User: What surface does this minibinder cover on its target, a lipocalin-like domain-containing protein from Dyadobacter?

Target: MRKLFVLCLIVLFTSCKDKDNSSTPEPDYAPEFAGTYSTTTVAGIETTVQDWVVTNTDKNILAIDYTKSIKITTSGTTLTAVQIRKLKDVKVTSADSFTINEVVDVEQTTQGALTQKLEGTAAKITNASGTPQINVTIKFTNSGGGAPTEEYLEFKKK

Starting binder: MSVRELRQLIFSVYRLAKRYNNDPENRSLRRQLRKQMRRLVSAVRDDDDDDDDEDEDEEERRVRRFARELIRELKKLFGNRLPDIDVN

Predicted structure:
Amino acid sequence: MRKLFVLCLIVLFTSCKDKDNSSTPEPDYAPEFAGTYSTTTVAGIETTVQDWVVTNTDKNILAIDYTKSIKITTSGTTLTAVQIRKLKDVKVTSADSFTINEVVDVEQTTQGALTQKLEGTAAKITNASGTPQINVTIKFTNSGGGAPTEEYLEFKKK
Amino acid sequence: MSVRELRQLIFSVYRLAKRYNNDPENRSLRRQLRKQMRRLVSAVRDDDDDDDDEDEDEEERRVRRFARELIRELKKLFGNRLPDIDVN
């Protein structure tokens, strides 16, 4: 009996949200994420730089210009492949989190156009060096088929 | 072969090489890598013959040089695992 009352109280506090919008605006957390972020991976002859330019475009909505630059170098000669993804409907879920769930056209320098679905969750932290950082896991699914790929990325603010 | 097609072939060879390096027991990857490396070698050899143009596009010369260096590095890397890869 007493245990059931405690469960009822917990349920009463969960997800009971009244959407009250008439005169009390909800917080807009999107500006918290604005800025330029980067991550670099070096593996053998490959250097991959992934850059995000994050802008707040509407209440709790972000746009991300996502550039992935893959450089391969042999004996001082470098070739570069670039992929560009423009995310337009990134949904901020809290002061330090957002979700990605959209289909994008990928602009590529090495192959023709590609369409991908990006699904991910992101968390903003202050890293050990005191720098703002966005940690994200993104699943990439090509529209033409094949197994999804998944990346965990740590984007440090520039 | 155009410079654009050569760049695409270079990156195709490179991606296959990475996948094979991470999965060296995969015979399908090995066959694909061997095939694409032979194409790359052939593309580089054929271009050596034909253009006497000293003003040939600097990008084209750079891409060809990259291709030759990549072939050399991949032969070093996979020589023990792909004994038949030499450009035959």

Reply: It covers a stretch of β-strands and neighboring loops, where the target's Ile72, Leu79 and Ala81 lie among several threonines, with Glu46 and the loop around Thr110 nearby. The binder faces this surface with its first and third helices. All structures here are computed, and each sequence change is judged by how a model rates the interface, with nothing measured.

User: What does F11L+E73Q do to the binder?

Reply: Phe11, in helix 1, rests against the target's Ile72, Leu79, Thr80, Ala81 and Thr110, while Glu73, in helix 3, only grazes Thr74. The pair is expected to reduce affinity, and the starting sequence remains the working design. The variant has no reliable pose from which to read contacts. Leucine may be too small to span the patch under the ring, though the two substitutions cannot be judged separately.

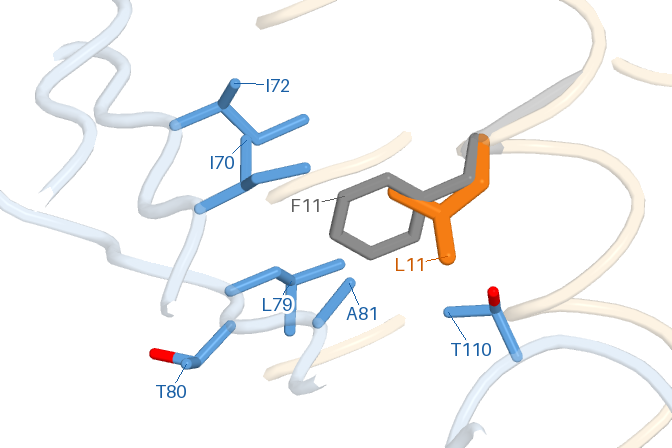
F11L, with the variant laid onto the earlier pose, shows the old side chain in gray, the new one in orange and target residues, including Ile72, Leu79 and Ala81, in blue. These views use one predicted model apiece and draw its polar contacts as dashes; some don't hold up in repeat predictions, and the text doesn't count them.

User: How about Y14T+V63I?

Reply: The binder's Tyr14, in helix 1, lies against the target's Ile45, Glu46 and Ile72 and hydrogen-bonds to Glu46. Val63, in helix 3, brushes Leu79. Predicted affinity decreases, and the model cannot place this variant with confidence. Threonine keeps a hydroxyl but lacks tyrosine's reach and flat face, a plausible cause, although V63I may contribute.

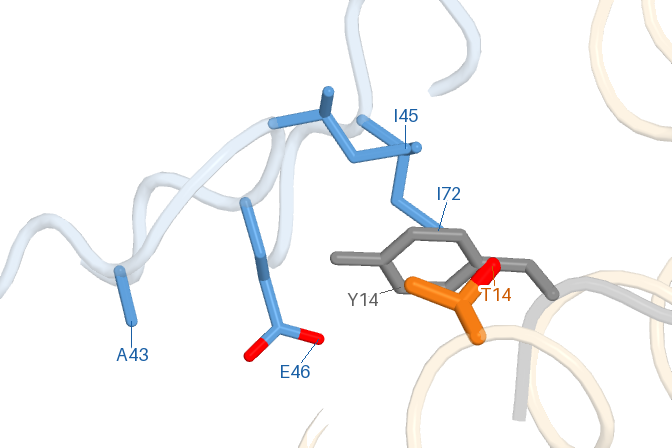
Y14T is shown beside the target's Ile45, Glu46 and Ile72.

User: And R62Q+F66Y, both in helix 3?

Reply: Arg62 hydrogen-bonds to the backbone of the target's Thr78, and Phe66 covers Ile72, Thr74, Thr77, Thr78 and Leu79. Together the substitutions are expected to reduce affinity. With no trustworthy pose, the cause is open: glutamine may fall short of the backbone, or tyrosine's hydroxyl may be awkward to bury.

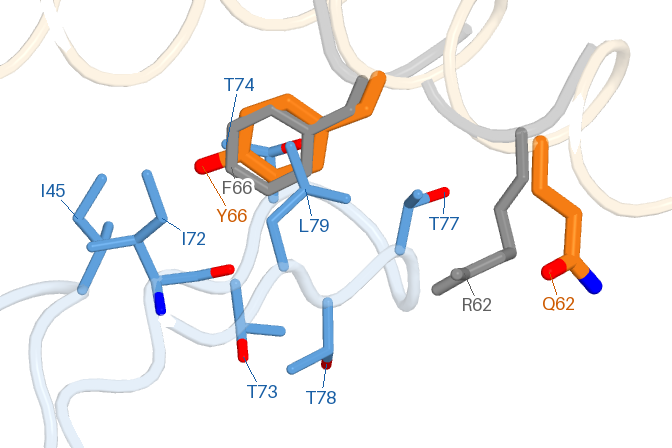
R62Q+F66Y is shown with target residues including Ile72, Thr77, Thr78 and Leu79.

User: What happens with V63T alone?

Reply: The binder's Val63 has only that light touch on the target's Leu79. Predicted affinity is essentially unchanged, so the working design stays as it is. Threonine, similar in shape but more polar, makes no lasting target contact, which suggests that the valine adds little to the interface.

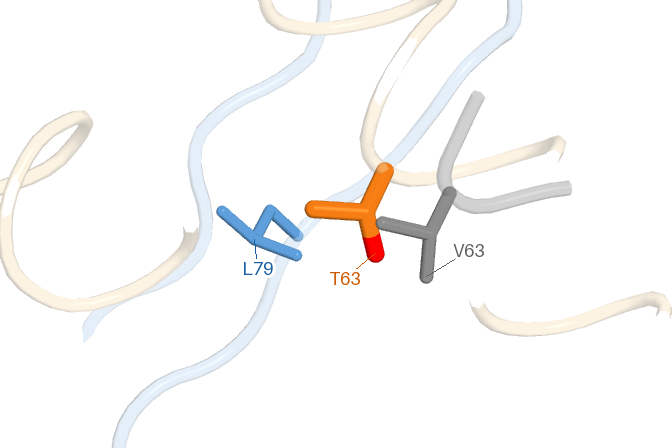
V63T is shown near the target's Leu79.

User: What about F66I by itself?

Reply: This replaces the binder ring that stretches across the target's Ile72, Thr74 and Thr77 through Leu79. Predicted affinity decreases, and the pose becomes uncertain. Isoleucine is also hydrophobic, so the likely issue is size and shape: a short, branched side chain offers less surface to lay across the strands.

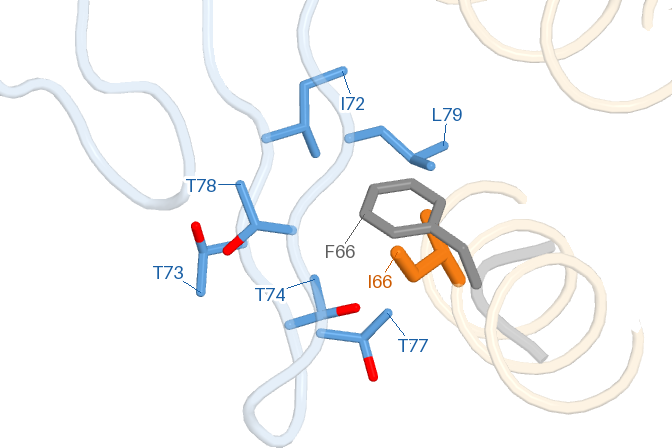
F66I is shown against target residues including Ile72, Thr74, Thr77 and Leu79.

User: How does R15F fare?

Reply: Arg15, in helix 1, skims the target's Thr110 and Gln111. This substitution is expected to enhance affinity greatly, and the variant becomes the working design. Phe15 settles against the target's Ile70, while the binder's Phe66 loses its contact with Thr78. The gain probably comes from replacing a flexible, charged side chain with a ring that covers nonpolar surface, one helical turn from Phe11.

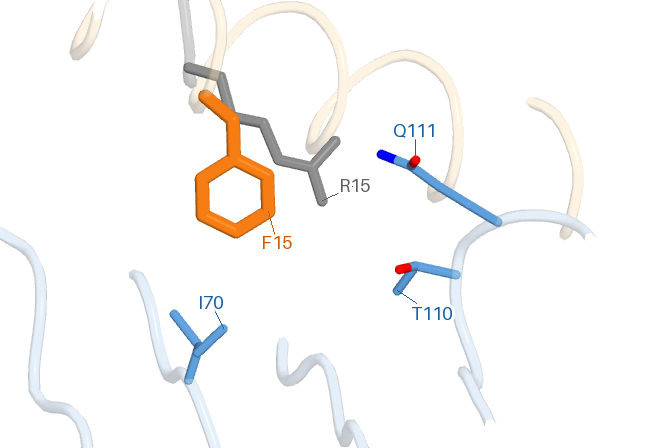
R15F is shown with the target's Ile70, Thr110 and Gln111.

User: With Phe15 in place, what does L77E do?

Reply: The binder's Leu77, in helix 3, has no persistent contact with the target. Predicted affinity holds about level, and the substitution is not kept. Glutamate makes no regular contact either, so the added charge probably sits too far away to matter.

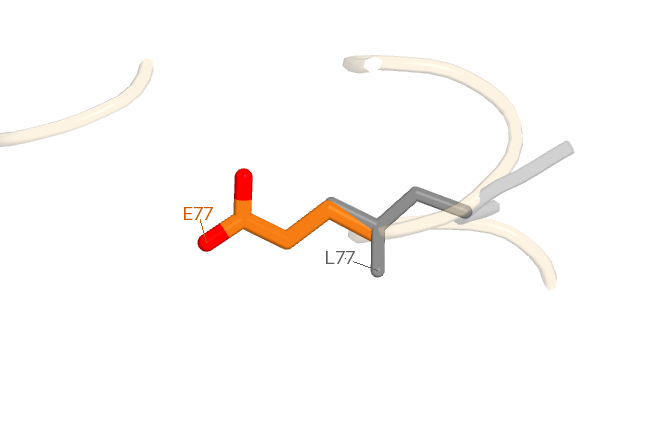
L77E is shown, with no target residue close enough to draw.

User: And F15Y?

Reply: The binder's Phe15 leans on the target's Ile70. Adding a hydroxyl is expected to reduce affinity, so phenylalanine stays. Tyr15 only brushes Ile70 and Glu46. The polar tip may keep the ring from seating closely, and since arginine also fares worse, this spot seems to prefer a fully nonpolar side chain.

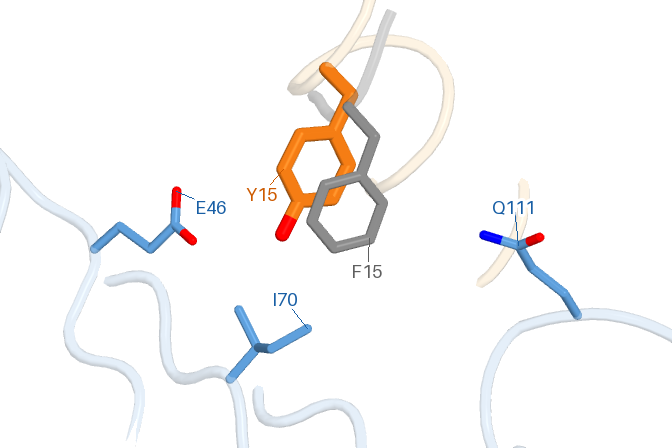
F15Y is shown with the target's Glu46, Ile70 and Gln111.

User: What comes of Q8K+E69D?

Reply: Gln8, in helix 1, rests on the target's Thr110 and hydrogen-bonds to its backbone. Glu69, in helix 3, lies against Thr74. Predicted affinity increases, and both substitutions enter the working design. Lys8 keeps the packing on Thr110 without the hydrogen bond, and Asp69 stays on Thr74 while gaining a hydrogen bond to Ser75. The binder's Tyr14 slips off Ile45. The shorter acid may be better placed for the serine, but either substitution could account for the gain.

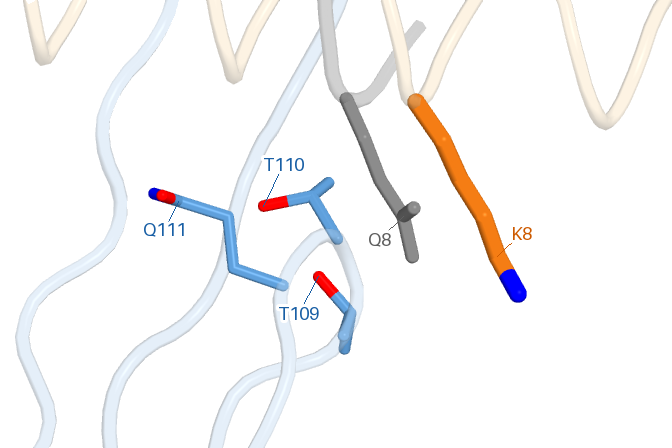
Q8K is shown beside the target's Thr109, Thr110 and Gln111.

User: What if helix 3 takes R62K+R65A?

Reply: In the current working design, Arg62 rests on the target's Thr77 and Arg65 just reaches Ser75. Little change in affinity is expected, and the pair is not carried forward. Lys62 and Ala65 make only glancing contact with those same residues, and the binder's Asp69 picks up a hydrogen bond to Thr74. Neither arginine appears essential here.

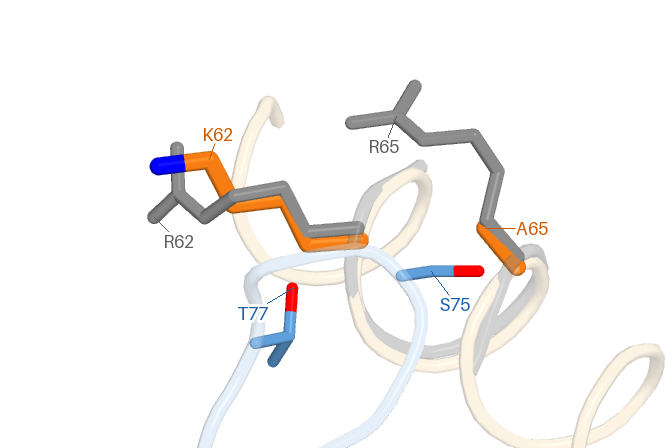
R62K+R65A is shown with the target's Ser75 and Thr77.

User: And R62A+F66I?

Reply: The binder's Arg62 sits on the target's Thr77, and Phe66 now spans Ile72, Thr73, Thr74, Thr77 and Leu79. The combination is expected to reduce affinity and is set aside. Ala62 still meets Thr77, and Ile66 keeps the ring's partners except Thr73.

Contacts shift elsewhere too. The binder's Lys8 trades Thr110 for a backbone hydrogen bond with Gln111, Tyr14 reaches Ile70, Asn22 hydrogen-bonds to the backbone of Pro148, and Asp69 loses its bond to Ser75. Losing the ring is the likelier cause, given the earlier result for F66I alone, though R62A may add to it.

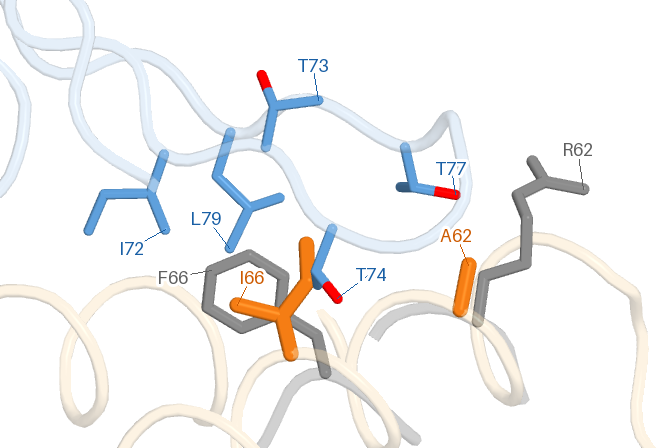
R62A+F66I is shown with the target's Ile72, Thr73, Thr74, Thr77 and Leu79.

User: What does F66A do?

Reply: It trims the binder's Phe66, lying across the target's Ile72 through Thr74, Thr77 and Leu79, to a methyl group. Predicted affinity decreases, so the working design keeps the ring. Ala66 touches only Thr77. As with isoleucine, the smaller side chain probably leaves this patch poorly covered.

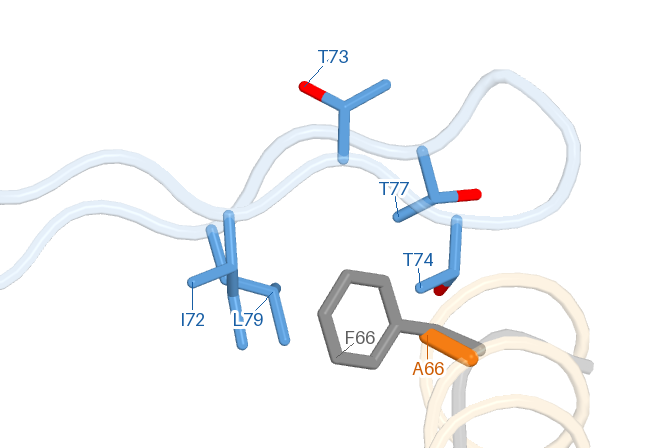
F66A is shown with the target's Ile72, Thr73, Thr74, Thr77 and Leu79.

User: How about R7I+E73L?

Reply: Arg7, in helix 1, grazes the target's Leu79, while Glu73, in helix 3, now has no consistent target contact. The pair is expected to enhance affinity, and both join the working design. Ile7 nestles against Leu79, and Leu73 lightly touches Thr74. The binder's Lys8 gains a backbone hydrogen bond with Gln111, and Tyr14 returns to Ile45. Extending the nonpolar contact around Leu79 is a reasonable explanation, but neither substitution is tested alone.

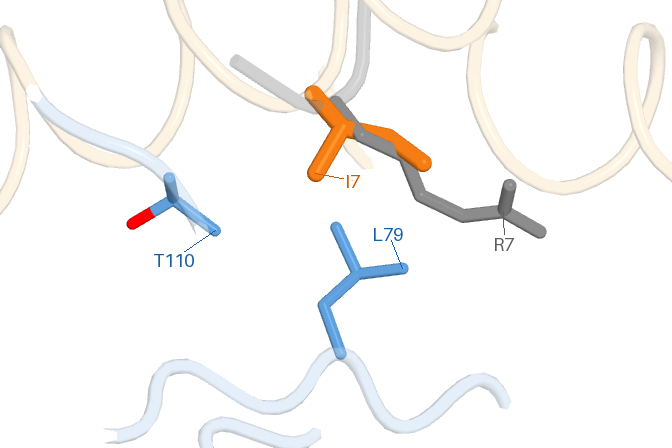
R7I is shown with the target's Leu79 and Thr110.

User: What is the effect of D50E+D86N?

Reply: The binder's Asp50, in helix 2, and Asp86, in a loop, both lack steady contact with the target. Predicted affinity stays about the same, and so does the working design. Neither replacement engages the target, as is reasonable for mild changes away from the interface.

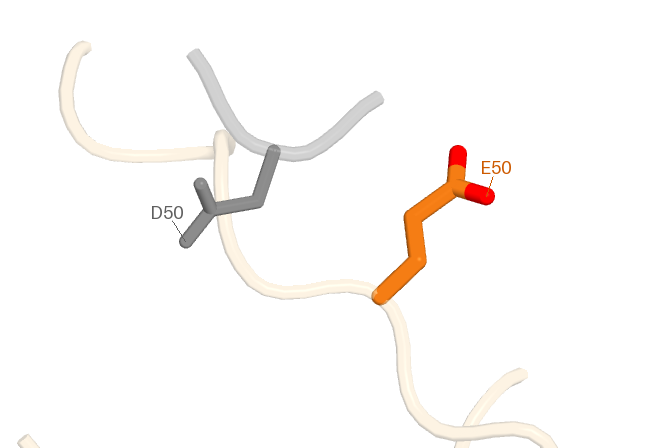
D50E is shown with the old binder laid onto the new pose and no target residue near enough to draw.

User: And V44I+E59Y?

Reply: Neither Val44, in the binder's helix 2, nor Glu59, in helix 3, regularly meets the target. Affinity is expected to be much the same, and the pair is not adopted. Ile44 remains out of contact, and Tyr59 only skims the target's Leu79, apparently too lightly for its ring to help.

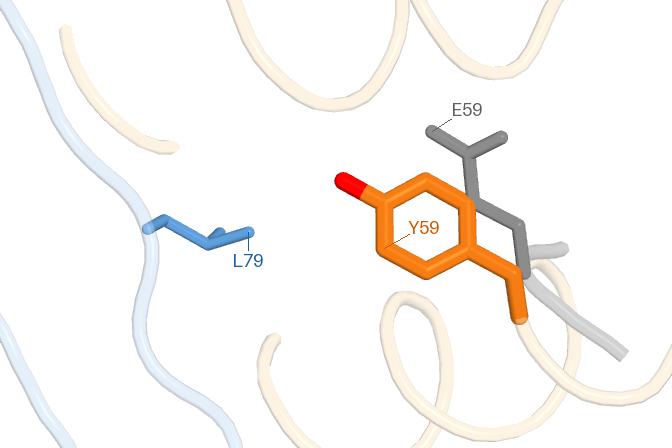
E59Y is shown near the target's Leu79.

User: Which design comes out best overall?

Reply: The one carrying R7I+Q8K+R15F+E69D+E73L. Its interface is modelled with confidence, and its predicted affinity is far above that of the starting binder.

Final binder: MSVRELIKLIFSVYFLAKRYNNDPENRSLRRQLRKQMRRLVSAVRDDDDDDDDEDEDEEERRVRRFARDLIRLLKKLFGNRLPDIDVN

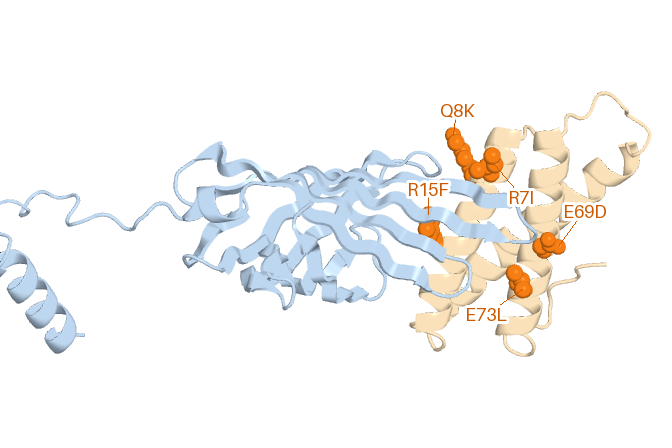
The final complex is shown with the target in pale blue, the binder in pale orange and the side chains that differ from the start as orange spheres.

User: So what does this target want from a binder?

Reply: The predictions favor broad aromatic and aliphatic coverage of the target's Ile70, Ile72, Leu79 and Ala81. The clearest evidence is for phenylalanine at binder position 15, which ends up against Ile70, Ala81 and Gln111, and at position 66, across Ile72 through Thr74, Thr77 and Leu79. Phe11 and Tyr14 also look worth keeping, and Ile7 beside Leu79 looks useful, though all three are only changed in pairs. The binder's Ile10, never varied, also rests on Leu79.

Around that core, the modelled interface uses polar partners. The binder's Tyr14 hydrogen-bonds to the target's Glu46, Lys18 forms a salt bridge with the same residue, Asp69 bonds to Ser75, and Lys8 meets Thr110 and Gln111. The predictions argue against shrinking the central rings or placing a hydroxyl or arginine's charge at position 15, and they show little to gain from the changes tried away from this face.